# Shaping a nanobody against a hydrogenase expression/formation protein

Our starting design is a 115-residue nanobody directed at a hydrogenase expression/formation protein from Alphaproteobacteria. Every structure and binding effect here is inferred by computation, not observed in an experiment.

Target sequence: MQSDDPFLQALLAELRMLLAQLLESGESGQIDLLRLPMAPAQTEALRALLGQGEIVITLEAEGPSRIEETRLSGVWWVEHHDRAGHLVARLLEVAAVPEIVPAAAPDIGASLGVLSGEDAGKAET

Starting nanobody: QVQLVESGGGLVQAGGSLRLSCAASGFTISNRMLYWYRQAPGKEREWVAAISPGSSFIEYADSVKGRFTISRDNAKNTVYLQMNSLKPEDTAVYYCYVSRRGGYWGQGTQVTVSA

Here is the predicted structure of the unmutated complex.
């Protein structure tokens, strides 16, 4: 996977390094694309170069978020928007699973409470 | 606390040379990609050069290729930019950058190249 744009080549080299780090230590990483001075054409070229994999994840919190698997396993294109619809984050996340996806233990515990029925509902509110 | 501090800027005549340094503190650069950027007055900040942890990947913007050399000294936790054959269009504030969690910019060092 290569690009004629030497800046995009540098970003691909960083992704390679982050993937190696993920395999060797399990440590996740990210590249914050909004912190970088990128022309829209460079962003579009990078996204096209990385391609789209099989998984798309959407979240609704303090605004819509979309996480797309790229063609590179372990590399995710992540975009967060605020409630007004402004893009507030654009990341390449390097991880086996994006950080925001796993259920937290407190939320899992709350689900047990719901399935335990009336006693949990009455006592737990 | 994470900090990047550039130094070595100054006023130089066209055709001259300068060597910029970027000293990191609060983290080690030994496992990080390091980047140089620059911003001329009234222009967008632009990428200049990048170097991998082991120096096995090095690339430059076309406008500086053959004139600028990026290097690193991991023992001193410092990255360098050797600038040769300087031109007036190289006049800018030069910044170093690391893509460590959230990304960090240095404060910048001014380079002014007179005709």
């Amino acid at each position: 996977m290569q690009s004629d744009d030497p800046f995009l080549q540098a970003l691909l080299a960083e992704l390679r390094m982050l993937l190696a780090q993920l395999l060797e230590s399990g440590e996740s990483g990210q590249i914050d694309l909004l912190r970088l001075p990128m022309a829209p054409a460079q962003t579009e070229a990078l996204r096209a170069l990385l391609g789209q994999g099989e998984i798309v994840i959407t979240l609704e919190a303090e605004g819509p978020s979309r996480i797309e698997e790229t063609r590179l396993s372990g590399v995710w294109w992540v975009e967060h928007h605020d409630r007004a619809g402004h893009l507030v984050a654009r990341l390449l996340e390097v991880a086996a699973v994006p950080e925001i996806v796993p259920a937290a233990a407190p939320d899992i515990g709350a689900s047990l409470g719901v399935l335990s029925g009336e006693d949990a509902g009455k006592a737990e509110t | 606390q994470v900090q990047l501090v550039e130094s070595g800027g100054g006023l130089v005549q066209a055709g001259g040379s300068l060597r910029l340094s970027c000293a990191a503190s609060g983290f080690t650069i030994s496992n990080r990609m390091l980047y140089w950027y620059r911003q001329a007055p009234g222009k967008e900040r632009e990428w200049v050069a990048a170097i991998s942890p082991g120096s096995s990947f090095i690339e430059y913007a076309d406008s500086v290729k053959g004139r600028f050399t990026i290097s690193r000294d991991n023992a001193k936790n410092t990255v360098y930019l050797q600038m040769n054959s300087l031109k007036p269009e190289d006049t800018a504030v030069y910044y170093c950058y690391v893509s460590r969690r959230g990304g960090y910019w240095g404060q910048g060092t001014q380079v002014t190249v007179s005709a």

Numbering runs sequentially along each chain, without an antibody scheme. The nanobody's Met33, Tyr35, Trp47, Pro53 and Phe57 lie along a target helix, touching residues from Pro6 to Met17, and its Tyr35 and Ser99 hydrogen-bond to that helix's Glu14. At a second patch, binder Gly102 and Gly103 make backbone hydrogen bonds to target Arg35, while binder Tyr37, Arg45, Tyr97 and Trp105 gather around the target loop holding Leu36 and Pro37.

Each step tests one mutation against the parent, the best design so far.

## 1. Tyr35Lys

Binder Tyr35, in CDR1, rests against target Glu14 and hydrogen-bonds to it. Say we put lysine there: is the prediction a gain, a loss or no real change?

A large loss, with no reliable model of the complex. Lysine could in principle pair with glutamate, but its flexible, charged chain is probably a poor substitute for a broad ring.

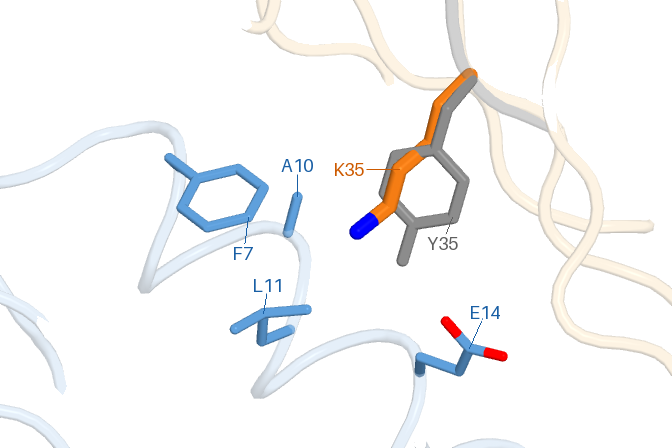
Tyr35Lys laid onto the parent's pose, with the old side chain gray, the new one orange, and target Phe7, Ala10, Leu11 and Glu14 blue. Only one of the repeated predictions is pictured each time, with dashes for its possible hydrogen bonds; the text follows the consensus of the predictions, so the two can differ.

## 2. Asn31Leu

Asn31, in the binder's CDR1, only grazes target Met17. Is the leucine variant predicted to be the better binder?

No, it is predicted to be far worse, and its placement becomes uncertain. So faint a contact does not explain this; perhaps asparagine helps shape the loop.

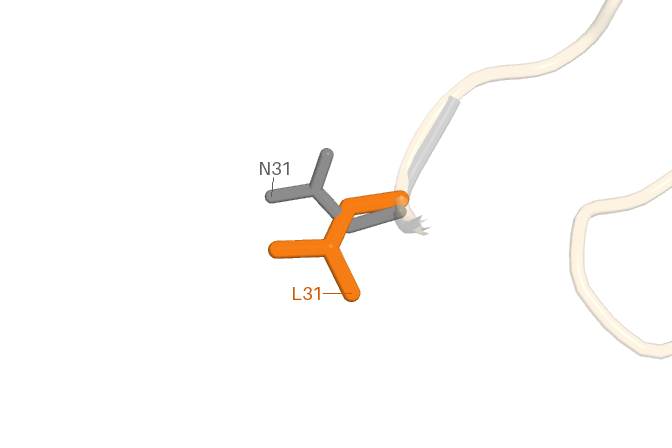
Close-up of Asn31Leu, with no target residue near enough to draw.

## 3. Gly103Tyr

Gly103, in CDR3, hydrogen-bonds through its backbone to target Arg35. Is tyrosine a predicted upgrade or downgrade?

A steep downgrade, leaving no trustworthy arrangement of the pair. Glycine permits close approach and unusual backbone angles, and a side chain may compromise either.

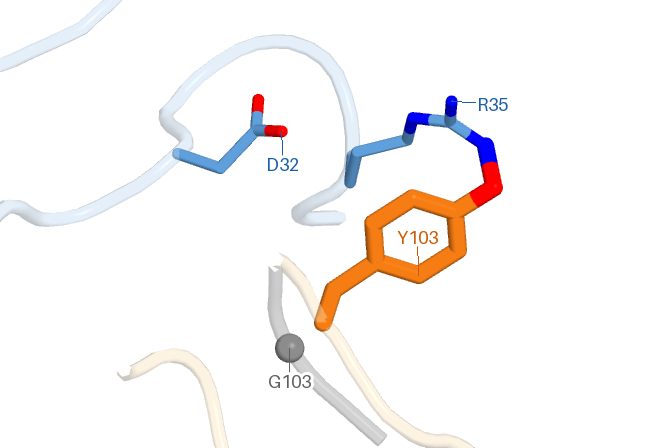
Gly103Tyr beside target Asp32 and Arg35.

## 4. Pro53Tyr

Pro53, in CDR2, sits against target Met17. Any predicted binding benefit from tyrosine?

None; it is a severe liability, and the binder cannot be placed with confidence. Proline's compact ring likely both stiffens the loop and fits a space too small for tyrosine.

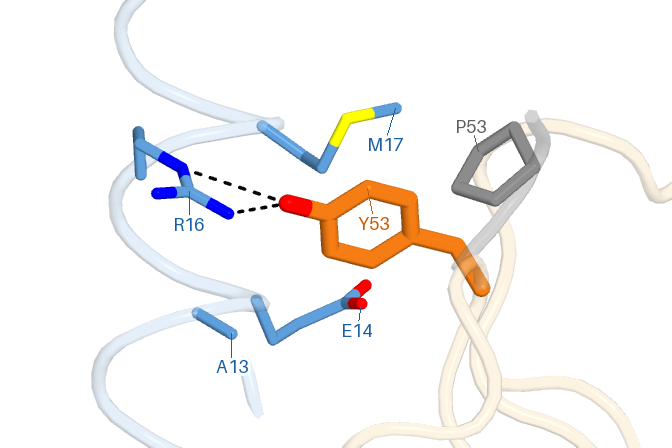
Pro53Tyr with target Ala13, Glu14, Arg16 and Met17.

## 5. Ser52Asp

Ser52, also in CDR2, makes no lasting contact with the target. Suppose we install aspartate: does predicted binding rise, fall or hold?

It rises sharply, and this variant becomes the parent. Asp52 makes no lasting contact either, but binder Asn31 gains a backbone hydrogen bond to target Gln21. The effect seems indirect, possibly through a settling of the neighboring loops.

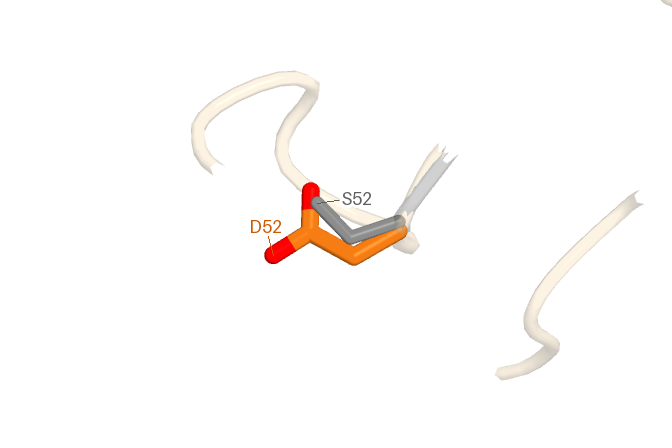
Close-up of Ser52Asp, with no target residue within drawing range.

## 6. Gly102Tyr

Gly102, in CDR3, also makes a backbone hydrogen bond to target Arg35. Should we expect the tyrosine variant to bind better?

No, far worse, and no dependable complex emerges. This turn probably needs glycine's small size or flexibility to bring its backbone up to the target.

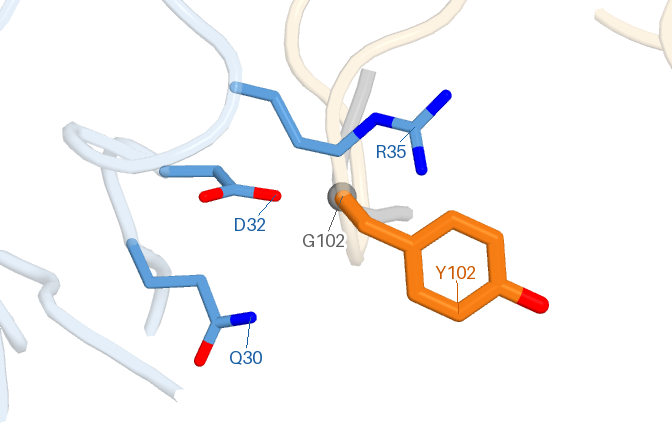
Gly102Tyr near target Gln30, Asp32 and Arg35.

## 7. Gly103Ser

Return to binder Gly103 and its backbone bond to target Arg35. Is the small, polar serine a modelled upgrade or downgrade?

A downgrade. Ser103 hydrogen-bonds to target Asp32 and leans on Arg35, but the backbone bonds from positions 102 and 103 to Arg35 disappear, as does binder Ser99's bond to target Glu14. Even a small side chain appears to displace the loop.

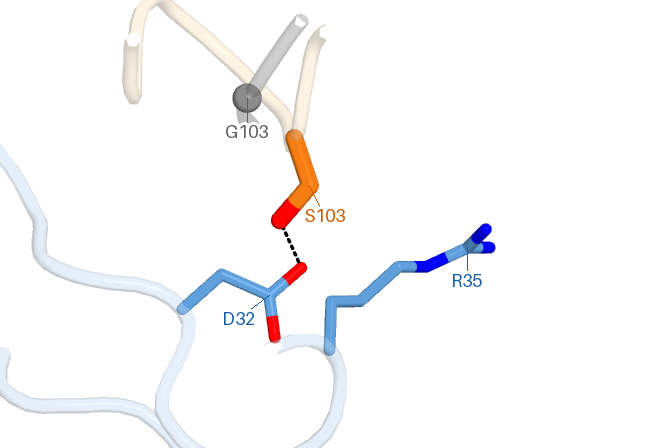
Gly103Ser alongside target Asp32 and Arg35.

## 8. Glu59Trp

Glu59, in CDR2, touches target Pro6. Does tryptophan bring any predicted benefit?

No, it is a liability. Trp59 covers target Pro6, Gln9, Ala10 and Ala13, and binder Met33 reaches Ala10. But binder Phe57 loses Gln9 and Ala10, and Asn31 loses its bond to target Gln21. The large ring seems to take over surface its neighbor already served.

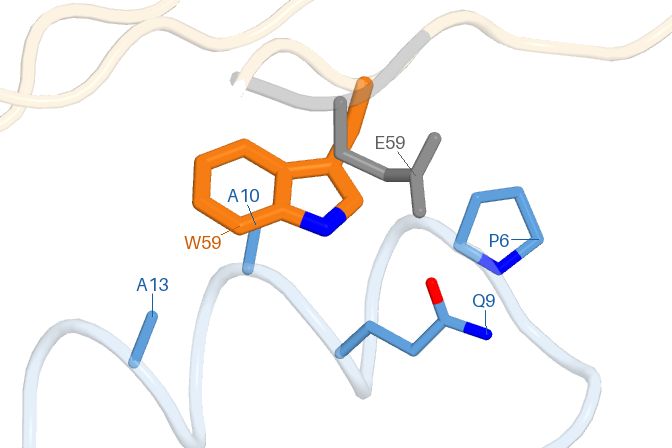
Glu59Trp against target Pro6, Gln9, Ala10 and Ala13.

## 9. Met33Phe

Met33, in CDR1, lies against target Glu14 and Met17. Say we swap in phenylalanine: a predicted gain, loss or no real change?

A gain, and the mutation joins Asp52 in the parent. Phe33 keeps those contacts and adds target Ala13. Both side chains are hydrophobic, but the ring may cover the helix a little more fully in this parent.

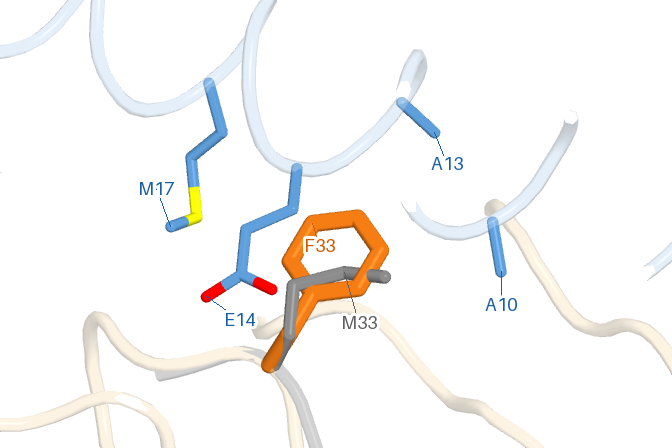
Met33Phe with target Ala10, Ala13, Glu14 and Met17.

## 10. Ser56Asp

Ser56, in CDR2, has no persistent target contact. Is the aspartate variant predicted to bind better?

No, comparably, so we keep the parent. Asp56 also stays clear of the target, although binder Tyr35 loses its packing against target Glu14. Added negative charge in this loop is apparently not enough by itself.

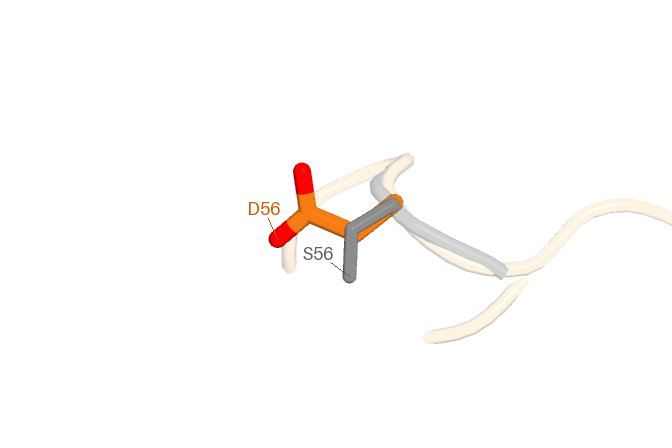
Close-up of Ser56Asp, with no target residue close enough to show.

## 11. Gly102Val

Consider again binder Gly102, whose backbone bonds to target Arg35. Would we predict valine to be an upgrade or a downgrade?

A major downgrade. Val102 loses that bond and merely brushes target Asp32. Binder Tyr97 and Ser99 find the target backbone at Asp32 and Gln30, respectively, and Tyr37 meets target Leu36. However, Ser99's bond and Tyr35's packing to target Glu14 vanish. As with tyrosine, a side chain here seems to disrupt the turn, and new contacts do not compensate.

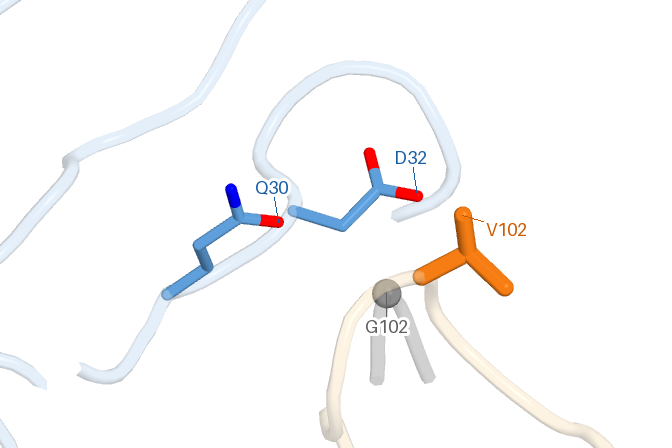
Gly102Val near target Gln30 and Asp32.

## 12. Arg100Tyr

Arg100, in CDR3, does not consistently touch the target. Any computed benefit from tyrosine?

Yes, and it is carried forward with Asp52 and Phe33. Tyr100 does not consistently touch the target either, and binder Ser99 loses its hydrogen bond to target Glu14. The contacts leave this gain unexplained.

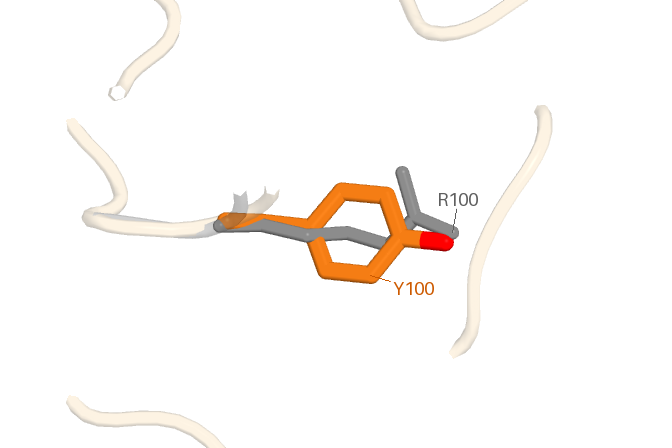
Close-up of Arg100Tyr, with no target residue near enough to appear.

## 13. Tyr35Phe

Binder Tyr35 still rests on target Glu14 and hydrogen-bonds to it. Suppose we remove just its hydroxyl: does predicted binding rise, fall or hold?

It holds, and the parent stays. Phe35 gives up the hydrogen bond but remains against Glu14, suggesting that the ring matters more than the hydroxyl.

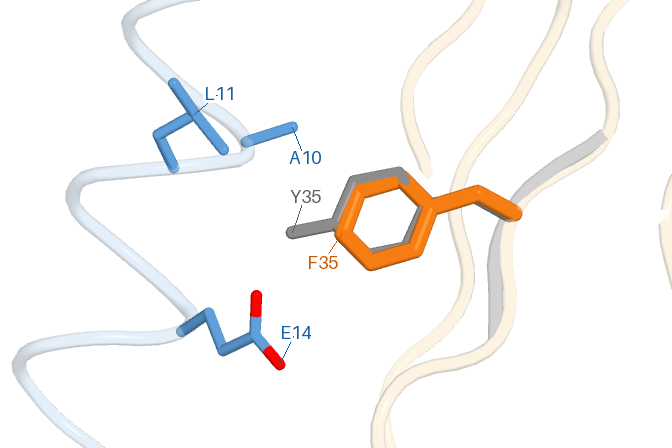
Tyr35Phe with target Ala10, Leu11 and Glu14.

## 14. Ala50Ile

Ala50, in CDR2, makes glancing contact with target Ala10. Is the isoleucine variant expected to bind better?

No, much worse, with no convincing model of the complex. The gap beside the helix is probably too narrow for a branched side chain.

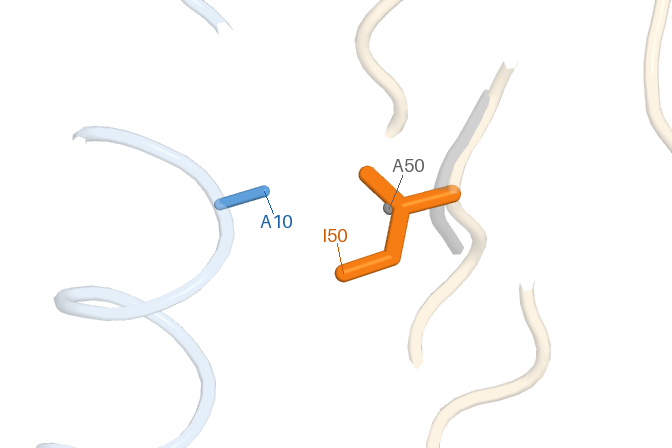
Ala50Ile facing target Ala10.

## 15. Tyr35Leu

Now replace binder Tyr35, which bonds to and covers target Glu14, with leucine. A predicted upgrade or downgrade?

A downgrade. Leu35 scarcely reaches Glu14. Taken with the lysine and phenylalanine results, this suggests that the position needs an aromatic ring's reach and flat surface, beyond simple hydrophobicity.

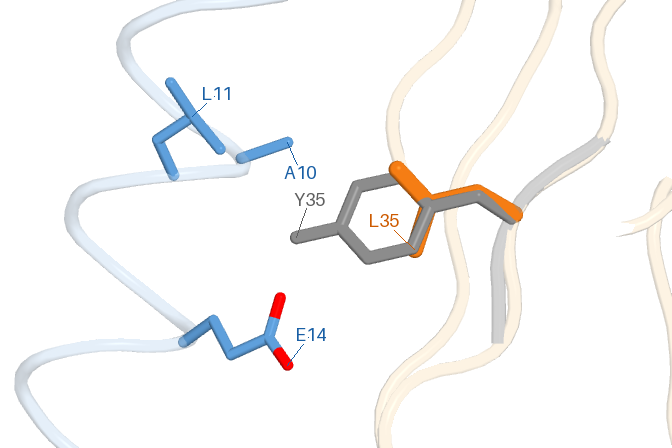
Tyr35Leu beside target Ala10, Leu11 and Glu14.

## 16. Phe33Met

Binder Phe33 contacts target Ala13, Glu14 and Met17. Any predicted benefit from restoring methionine, now that Tyr100 is present?

No benefit, no harm, so Phe33 stays. Met33 trades Ala13 for Ala10, binder Tyr35 gains a hydrogen bond to the Ala10 backbone, and Ser99 regains its bond to Glu14. These bonds may offset the missing ring, so phenylalanine's earlier advantage seems to depend on context.

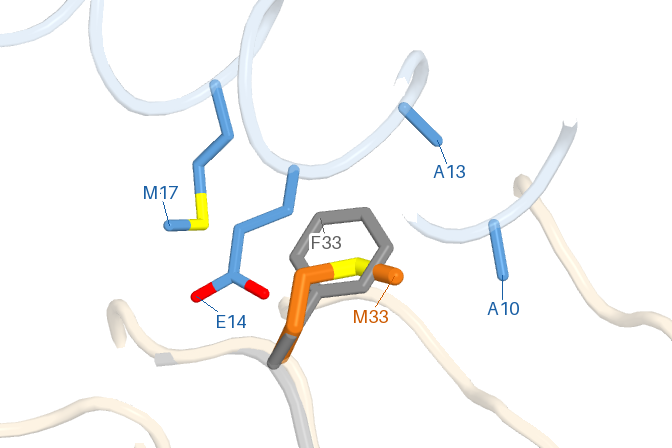
Phe33Met with target Ala10, Ala13, Glu14 and Met17.

## 17. Ser99Asn

Ser99, in CDR3, now only skims target Glu14, Gln30 and Ile31. Say we introduce asparagine: is the prediction a gain, a loss or no real change?

No real change, and we retain serine. Asn99 hydrogen-bonds to Glu14 and nestles against both it and Ile31, but binder Arg32 loses a salt bridge to target Glu27. These changes may cancel, or each may matter little.

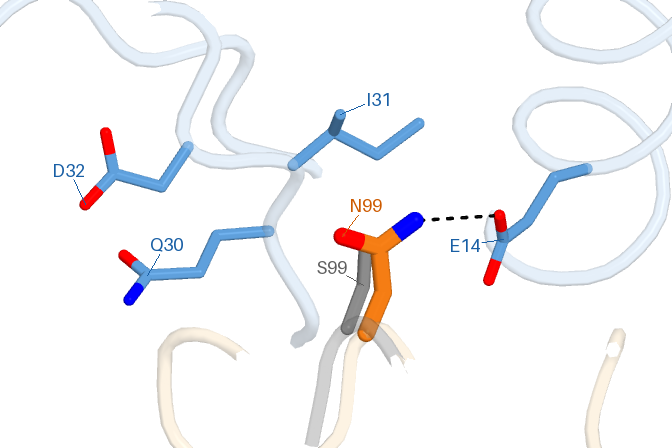
Ser99Asn among target Glu14, Gln30, Ile31 and Asp32.

## 18. Arg32Asn

Arg32, in CDR1, forms that salt bridge with Glu27 on a target loop. Is the asparagine variant predicted to bind better?

No, about equally, and the parent stands. Asn32 loses the bridge and only lightly meets target Met17. The charge pair seems dispensable, perhaps because water competes for it.

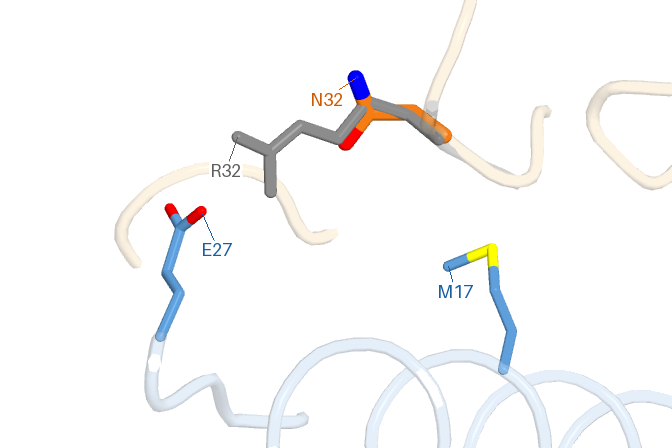
Arg32Asn with target Met17 and Glu27.

## What this target wants

The best design comes from step 12 and carries Met33Phe, Ser52Asp and Arg100Tyr. It has a confidently modelled interface and is predicted to bind far better than the start.

Final nanobody: QVQLVESGGGLVQAGGSLRLSCAASGFTISNRFLYWYRQAPGKEREWVAAIDPGSSFIEYADSVKGRFTISRDNAKNTVYLQMNSLKPEDTAVYYCYVSYRGGYWGQGTQVTVSA

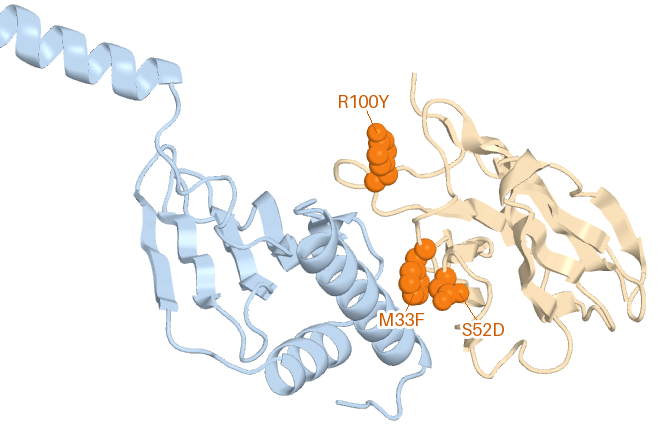
The whole final complex, with the target pale blue, the binder pale orange and the side chains that differ from the start as orange spheres.

Along the target helix, the predictions favor an aromatic ring at binder position 35 against Glu14, phenylalanine or methionine at 33, and compact residues at Ala50 and Pro53. They also favor keeping Asn31, whose backbone bonds to target Gln21.

At the second patch, they favor glycine at binder positions 102 and 103, preserving the backbone bonds to target Arg35. Binder Tyr37, Arg45, Tyr97 and Trp105 around target Leu36 and Pro37, like Trp47 and Phe57 on the helix, contribute contacts but remain untested.

Away from direct contact, the predictions favor binder Asp52 and Tyr100, for uncertain reasons, and are largely indifferent to the substitutions tried at 32, 56 and 99. They argue against lysine or leucine at 35, extra bulk at 50, 53 or 59, and side chains on the glycine pair, even when these bring new contacts.